# Designing a nanobody against a RelE-family toxin

The target is the RelE-family toxin component of a toxin-antitoxin system: MTWNVEFTDRARRDLRDILDYITYKFHEPQTAVKLVRQITKEILSLDNMPMRYRLYDNEPLKSQGLRCFPVKNYIVFYYPDESKNTVYAVRIIYGGRDIRHKLMETEPNNFKTKSPPEEC

The starting nanobody, numbered sequentially along its chain: EVQLVESGGGLVQPGGSLRLSCTTSTSLSSISWMGWYRQAPGKQRELVASITSGGRTYYADSMKGRFTISRDNARNTVFLEMNNLTTEDTAVYYCNAIAWVNGYPAESYWGQGTQVTVSS

This is the structural model for those sequences.
Amino acid sequence: MTWNVEFTDRARRDLRDILDYITYKFHEPQTAVKLVRQITKEILSLDNMPMRYRLYDNEPLKSQGLRCFPVKNYIVFYYPDESKNTVYAVRIIYGGRDIRHKLMETEPNNFKTKSPPEEC
Amino acid sequence: EVQLVESGGGLVQPGGSLRLSCTTSTSLSSISWMGWYRQAPGKQRELVASITSGGRTYYADSMKGRFTISRDNARNTVFLEMNNLTTEDTAVYYCNAIAWVNGYPAESYWGQGTQVTVSS
């Protein structure tokens, strides 16, 4: 295990939003907790071989090294930063949403992409 | 670990009122969701009402207008005010909280329950 794994403030907010959505909309708080824990466990596993998942398909984020992988119906977006030996989980987005739009929301360093099919 | 203590249950006549309390061992600001469940003999546990850290409330359809959930951050307590009670409201009432502990995955915590009995 050679990499630190960090969640950005936006990724933590994405997890809280997922929890809140499922608990509020569907009234299934125990299911929401299990899902959030599973997503977190998979992100923490990036401490090992973080380059194993594919690059995001669209520029400029692909050339900037943005990678992604699915967990259930969600897509995790992350950057391995070799200079800091650290993986940054940056977004966790429901795969049925407009990924480009969601990646552009509110972050000063938002990534811009076309709106492709949500495949990772 | 978050500990939850329910209180305020008891025996009440039909048409009466009770206020249940659920006191947490941690600040309510670290608890993203709190809910009251109830379980009558021979029935499944059901969600009665809930409140998020932002104050958004939910009530099961049969409780709307009779029950009110609220929070007191200074006392680390969530209340369920139950009015116009009927024998159908007889159950053990459980407090449930979902918290983020040390910035990491949501945990689900349960109280031991408090008995509410509505009887002539």
């Amino acid at each position: 295990m050679t990499w630190n794994v960090e969640f950005t403030d936006r990724a933590r907010r994405d997890l809280r939003d997922i929890l809140d959505y499922i608990t509020y909309k569907f009234h299934e708080p125990q299911t929401a907790v299990k899902l959030v824990r599973q997503i977190t466990k998979e992100i923490l596993s990036l401490d090992n071989m973080p380059m194993r998942y594919r690059l995001y398909d669209n520029e400029p984020l692909k050339s900037q090294g943005l990678r992604c992988f699915p967990v259930k119906n969600y897509i995790v977006f992350y950057y391995p930063d070799e200079s800091k030996n650290t993986v940054y989980a940056v977004r966790i987005i429901y795969g049925g949403r407009d990924i480009r739009h969601k990646l552009m929301e509110t972050e000063p360093n938002n990534f811009k992409t076309k709106s492709p099919p949500e495949e990772c | 670990e978050v500990q939850l203590v329910e209180s305020g249950g008891g025996l009440v006549q039909p048409g009466g009122s009770l206020r249940l309390s659920c006191t947490t061992s941690t600040s309510l600001s670290s608890i993203s969701w709190m809910g009251w469940y109830r379980q009558a003999p021979g029935k499944q546990r059901e969600l009665v009402a809930s409140i998020t850290s932002g104050g958004r409330t939910y009530y099961a359809d049969s409780m709307k207008g009779r029950f009110t959930i609220s929070r007191d951050n200074a006392r680390n307590t969530v209340f369920l005010e139950m009015n116009n009670l009927t024998t159908e409201d007889t159950a053990v009432y459980y407090c449930n909280a979902i918290a983020w502990v040390n910035g990491y995955p949501a945990e689900s915590y349960w109280g031991q329950g408090t008995q509410v009995t509505v009887s002539s």

All structures and effects on binding here are a prediction model's estimates, not measurements.

## Glutamate 107 to threonine

What happens when the binder's Glu107, in CDR3, becomes threonine?

Result: The variant is favored by the calculation and becomes the running best. Glu107 forms a salt bridge with target Arg37, whereas the smaller, uncharged threonine makes a hydrogen bond to it. A neutral partner appears sufficient, though the contacts do not explain why it is preferred.

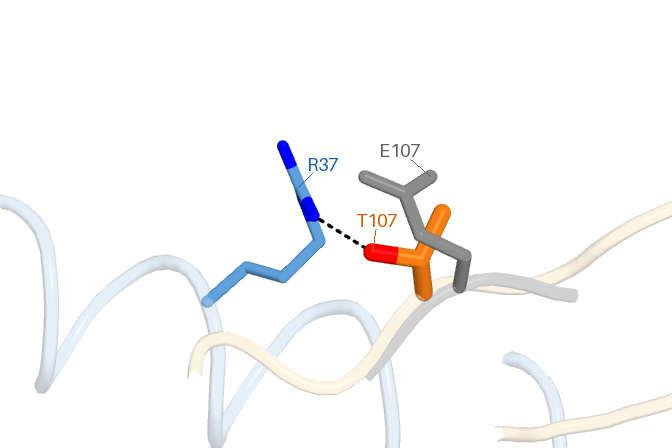
Glutamate 107 to threonine beside target Arg37, with old side chains gray, new ones orange and target residues blue. In every panel, a dashed line is a polar contact in that particular model; some don't hold up in repeat predictions, and the text doesn't count them.

## Tyrosine 58 to glutamine, alanine 106 to threonine

How does the binder fare with Gln58 in CDR2 and Thr106 in CDR3?

Result: It is a far poorer predicted binder, and the model cannot place it reliably. In the running best, Tyr58 rests against target His27, and the Ala106 backbone hydrogen-bonds to target Arg37. Losing the ring or crowding that backbone bond could be responsible.

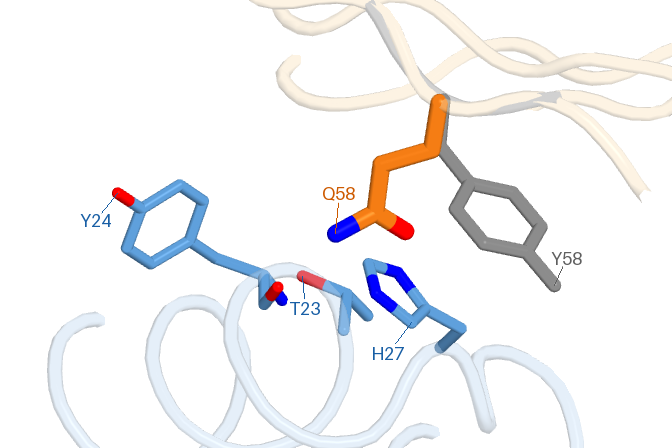
Tyrosine 58 to glutamine near target Thr23, Tyr24 and His27, overlaid on the earlier pose.

## Tryptophan 100 to tyrosine, serine 108 to glycine

What do Tyr100 and Gly108, both in CDR3, do to the binder?

Result: The pair is predicted to be strongly deleterious, leaving the binding mode uncertain. Trp100 lies against target Leu15, Arg16, Leu19 and Val36, a largely nonpolar patch that may not suit tyrosine's hydroxyl. Glycine also removes the hydroxyl with which Ser108 can bond to target Gln30.

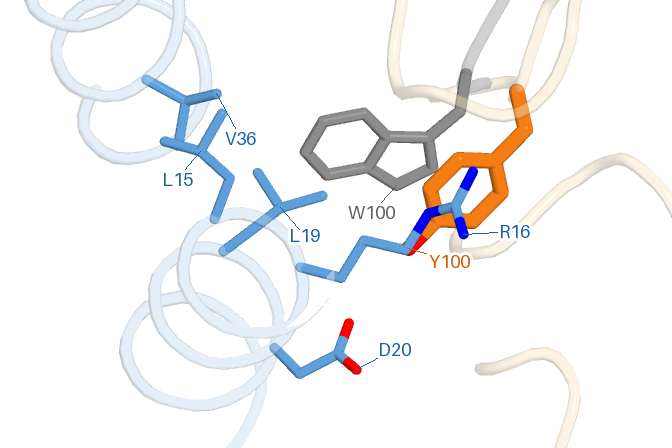
Tryptophan 100 to tyrosine among target Leu15, Arg16, Leu19, Asp20 and Val36, overlaid on the earlier pose.

## Tyrosine 58 to leucine, glycine 103 to proline

How do the binder's Leu58 in CDR2 and Pro103 in CDR3 perform together?

Result: The calculation heavily disfavors them and finds no trustworthy arrangement. Leucine is hydrophobic but lacks the flat ring that Tyr58 presents to target His27. Gly103 only grazes target Arg12 and Arg16, but a rigid proline there might distort the loop.

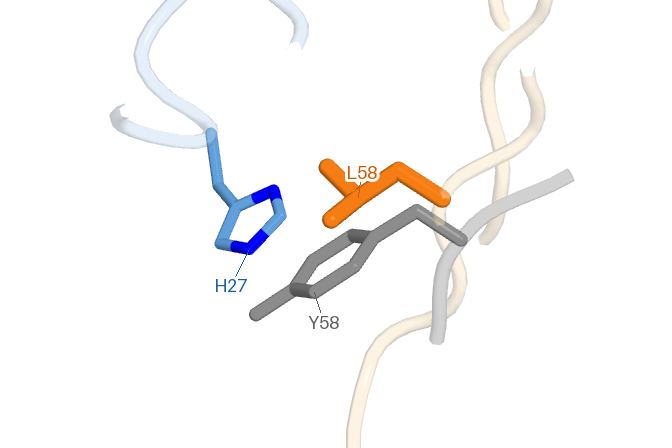
Tyrosine 58 to leucine beside target His27.

## Arginine 56 to lysine, tyrosine 58 to asparagine

What follows from giving the binder's CDR2 both Lys56 and Asn58?

Result: The change is computed to be very unfavorable, with no dependable docking. Arg56 lies against target Tyr24 and hydrogen-bonds to it; lysine keeps the charge but lacks the flat guanidinium group. Asparagine gives up the ring beside target His27, so both neighboring contacts may suffer.

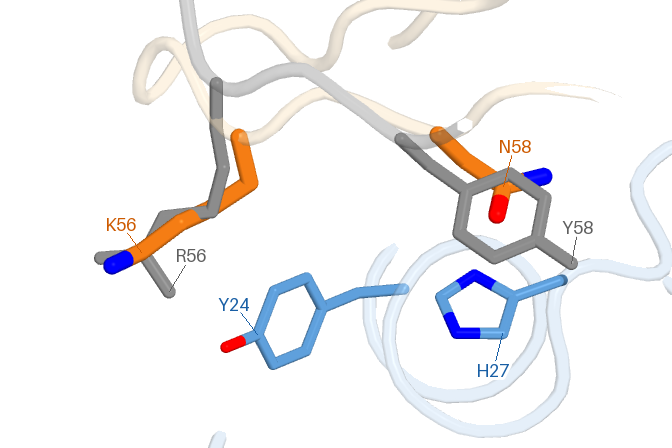
Arginine 56 to lysine and tyrosine 58 to asparagine, with target Tyr24 and His27.

## Asparagine 96 to aspartate, serine 108 to alanine

How does the binder respond to Asp96 and Ala108, at opposite ends of CDR3?

Result: Predicted binding is much poorer, and the model is unsure where the nanobody sits. Asn96 and Ser108 both hydrogen-bond to target Gln30. Aspartate replaces a donor group with a negative charge and alanine drops a hydroxyl, plausibly undermining this polar cluster from both sides.

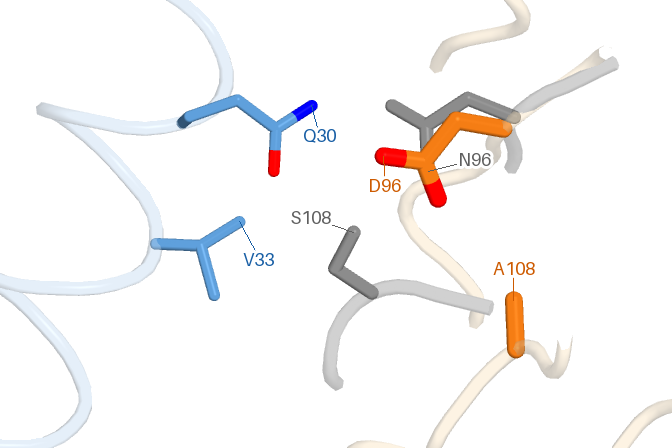
Asparagine 96 to aspartate and serine 108 to alanine near target Gln30 and Val33, overlaid on the earlier pose.

## Tyrosine 104 to valine, alanine 106 to isoleucine

What is the effect of Val104 and Ile106 in the binder's CDR3?

Result: This variant is strongly disfavored by the calculation, and its placement is unreliable. Tyr104 reaches target Phe7 and Thr40, a span valine is probably too short to cover. Isoleucine adds branched bulk where the Ala106 backbone bonds to target Arg37. Either mutation could account for the loss.

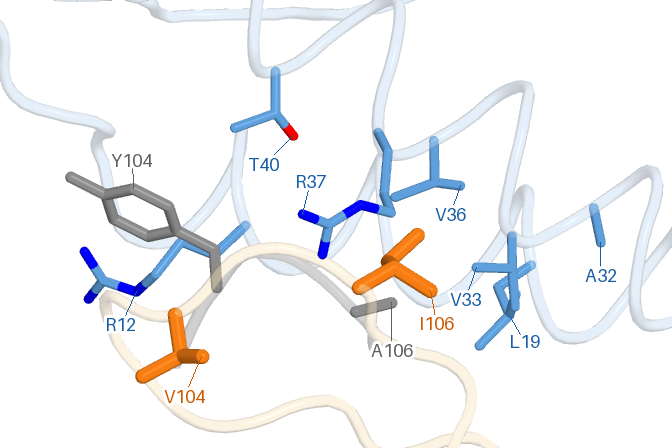
Tyrosine 104 to valine and alanine 106 to isoleucine with target residues including Val36, Arg37 and Thr40, overlaid on the earlier pose.

## Asparagine 96 to methionine, isoleucine 98 to leucine

Where do Met96 and Leu98, both in CDR3, leave the binder?

Result: They are predicted to be highly deleterious, and no convincing complex emerges. Methionine cannot readily reproduce Asn96's hydrogen bond to target Gln30. Ile98 nestles against target Leu19, Pro29 and Val33, where leucine's different branching might fit less well.

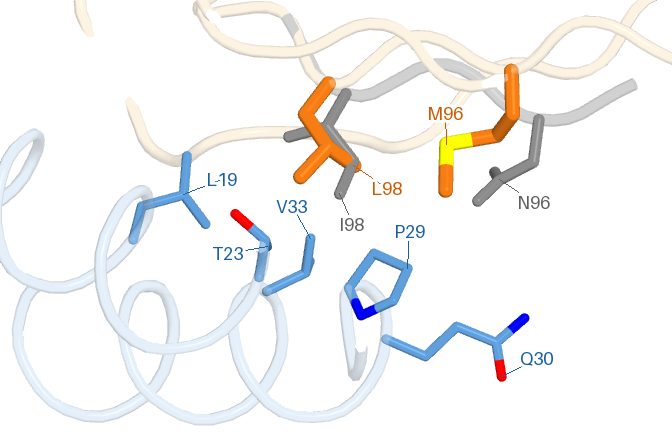
Asparagine 96 to methionine and isoleucine 98 to leucine, with target Leu19, Thr23, Pro29, Gln30 and Val33.

## Serine 32 to glycine, tyrosine 104 to methionine

How does the binder do with Gly32 in CDR1 and Met104 in CDR3?

Result: It is a much poorer predicted binder, with an unresolved orientation. Ser32 only brushes target Leu19 and Asp20, so it has little contact to lose. Suspicion falls more on replacing the Tyr104 ring beside target Phe7 and Thr40 with a flexible chain, though neither mutation is tested alone.

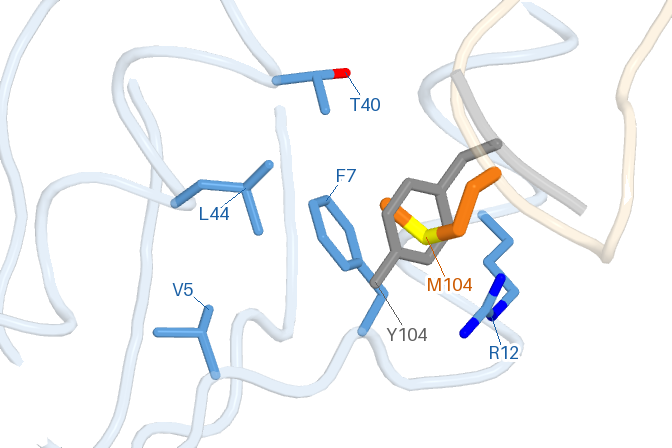
Tyrosine 104 to methionine, with target Val5, Phe7, Arg12, Thr40 and Leu44.

## Serine 32 to glutamine, tryptophan 100 to phenylalanine

What comes of giving the binder Gln32 in CDR1 and Phe100 in CDR3?

Result: The pair is computed to be favorable, and both mutations join Thr107 in the running best. Longer than serine, Gln32 lies along target Arg16 and Leu19 and hydrogen-bonds to Asp20. Phe100 keeps tryptophan's contacts with target Leu15, Arg16, Leu19 and Val36, suggesting that a smaller nonpolar ring suffices. The binder's Ala106 also gains contact with target Val36. The credit cannot be divided between the two mutations.

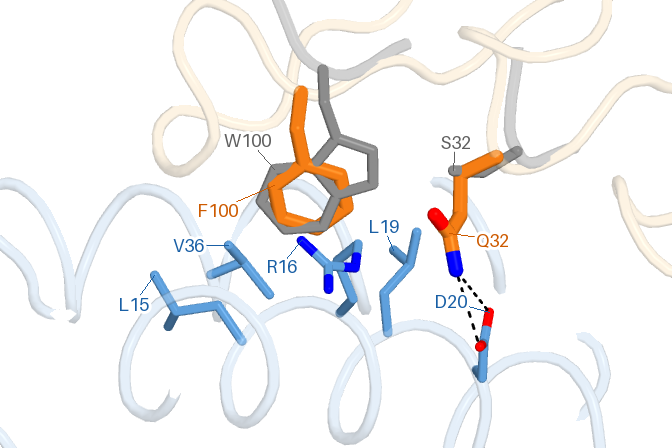
Serine 32 to glutamine and tryptophan 100 to phenylalanine, with target Leu15, Arg16, Leu19, Asp20 and Val36.

## Glutamine 32 to arginine, alanine 106 to valine

How do the binder's Arg32 in CDR1 and Val106 in CDR3 compare with the running best?

Result: The calculation disfavors them by a wide margin. Arg32 keeps the contacts with target Arg16 and Leu19 and forms a salt bridge with Asp20, though it brings a like charge near Arg16. Val106 retains the backbone bond to target Arg37 and extends its packing from Val36 to Val33 and Arg37. The binder's Tyr104 also gains target Leu44, and Ser108 gains target Val33. These added contacts do not explain so large a loss.

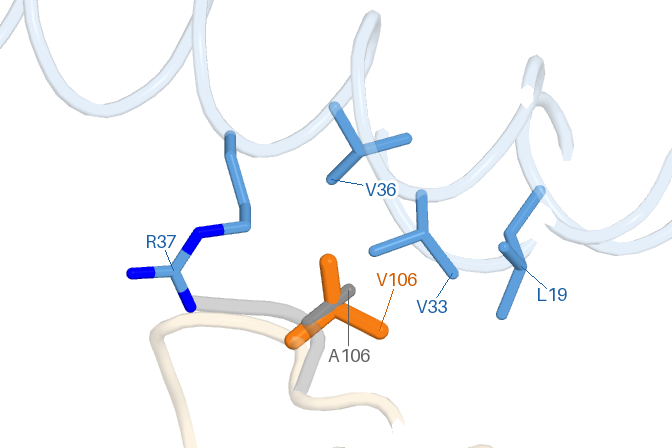
Alanine 106 to valine, with target Leu19, Val33, Val36 and Arg37.

## Asparagine 96 to tyrosine, tyrosine 104 to serine

What happens with Tyr96 and Ser104 in the binder's CDR3?

Result: The variant is predicted to be deleterious. Tyr96 leans on target Pro29 and Gln30, but the hydrogen bonds to Gln30 from binder positions 37, 96 and 108 all disappear. Ser104 makes no lasting contact, giving up target Phe7 and Thr40. The binder's Pro105 settles against target Thr40, apparently too little to compensate.

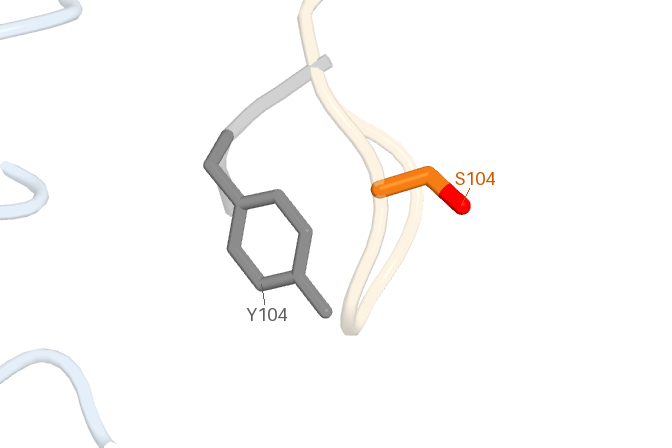
Tyrosine 104 to serine, with the earlier binder overlaid on the new pose and no target residue close enough to draw.

## Alanine 106 to glycine, serine 108 to valine

What is the outcome of placing Gly106 and Val108 in the binder's CDR3?

Result: This is computed to be highly unfavorable, and the model settles on no clear pose. Glycine removes the methyl group that meets target Val36 and may loosen the backbone bonded to Arg37. Valine has no hydroxyl to continue Ser108's bond with target Gln30.

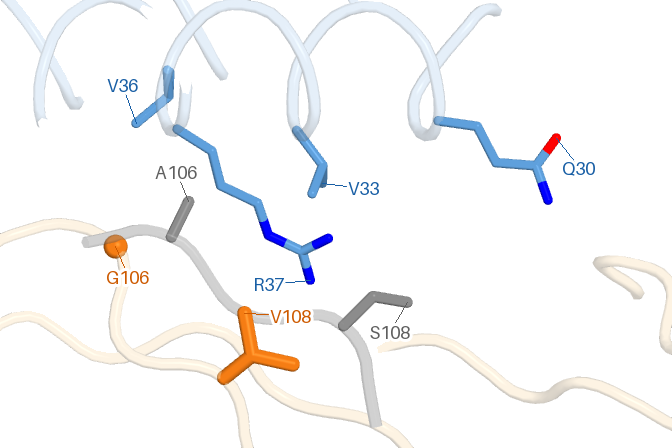
Alanine 106 to glycine and serine 108 to valine, with target Gln30, Val33, Val36 and Arg37.

## Tyrosine 58 to serine, asparagine 96 to glutamine

How does the binder fare with Ser58 in CDR2 and Gln96 in CDR3?

Result: It is a far poorer predicted binder, of doubtful placement. Serine is probably too small to cover target His27 as Tyr58 does. Glutamine keeps asparagine's amide, but its extra length may misalign the hydrogen bond to target Gln30.

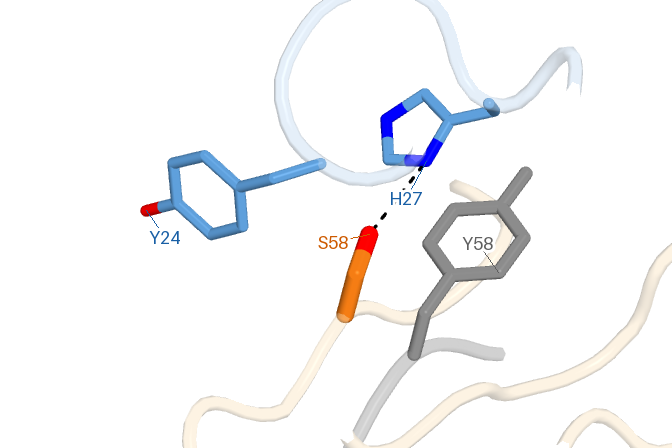
Tyrosine 58 to serine, with target Tyr24 and His27.

## Glutamine 32 to arginine, proline 105 to leucine

What do Arg32 in CDR1 and Leu105 in CDR3 do to the binder?

Result: They are predicted to be beneficial, and both enter the running best. Arg32 again trades a hydrogen bond with target Asp20 for a salt bridge, while lying against Leu19 and the like-charged Arg16. Pro105 only skims target Arg37 and Thr40, whereas leucine lies against Arg37, probably along its nonpolar stem. The binder's Thr52 also gains contact with target Tyr24. Since Arg32 is accommodated here, Val106 is the likelier cause of the earlier loss, though neither is isolated.

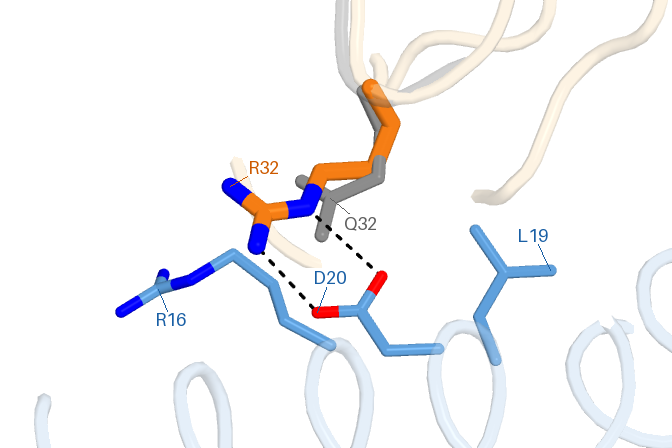
Glutamine 32 to arginine, with target Arg16, Leu19 and Asp20.

## Threonine 52 to serine

What happens when the binder's Thr52, in CDR2, becomes serine?

Result: The mutation is predicted to be roughly neutral and is not kept. Lacking threonine's methyl group, serine makes only slight contact with target Tyr24. The binder's Trp33 loses target Pro29 but gains a hydrogen bond to Asp20, while framework Tyr37 and Leu47 gain packing against target Gln30 and Pro29, respectively. These shifts may cancel out.

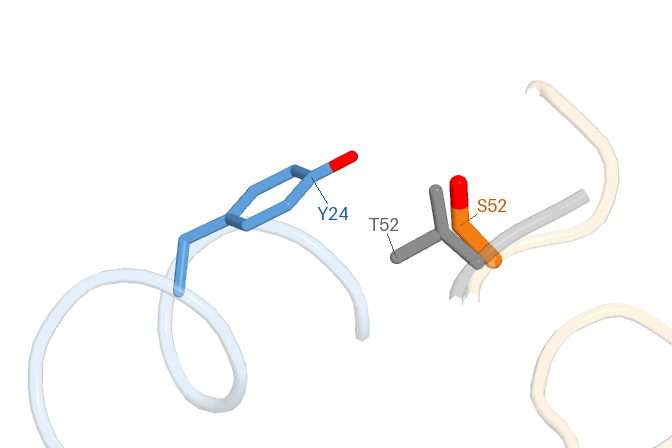
Threonine 52 to serine beside target Tyr24.

## What this target wants from a binder

The best design carries serine 32 to arginine, tryptophan 100 to phenylalanine, proline 105 to leucine and glutamate 107 to threonine. It is a far better predicted binder than the start, with a confidently modelled interface: EVQLVESGGGLVQPGGSLRLSCTTSTSLSSIRWMGWYRQAPGKQRELVASITSGGRTYYADSMKGRFTISRDNARNTVFLEMNNLTTEDTAVYYCNAIAFVNGYLATSYWGQGTQVTVSS

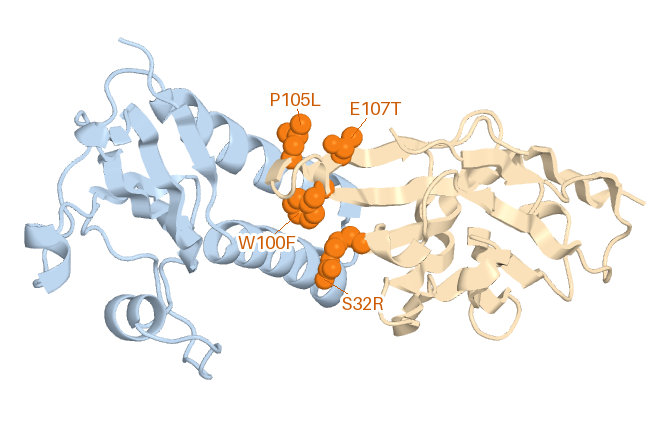
The final complex, with the target pale blue, the binder pale orange and side chains that differ from the start as orange spheres.

The predictions favor nonpolar CDR3 side chains along the target's helical face: Ile98 against target Leu19, Pro29 and Val33, Phe100 against Leu15, Arg16, Leu19 and Val36, and Leu105 against Arg37. They also favor keeping aromatic rings at binder Tyr104, beside target Phe7, Thr40 and Leu44, at Trp33, beside target Thr23 and Pro29, and at Tyr58, beside target His27. The binder's Arg56 and Thr52 cover target Tyr24, with serine about as good at 52.

For polar contacts, the calculation favors a long hydrogen-bond donor at binder position 32 to reach target Asp20, and threonine over glutamate at 107 beside target Arg37. Target Gln30 is best served by keeping its hydrogen bonds with the binder's Tyr37, Asn96 and Ser108.

The predictions argue against removing the rings at binder positions 58 and 104, disturbing the partners of target Gln30, or making Ala106 larger or smaller where its backbone bonds to target Arg37. These warnings all come from paired mutations, so the blame on any single position remains an inference.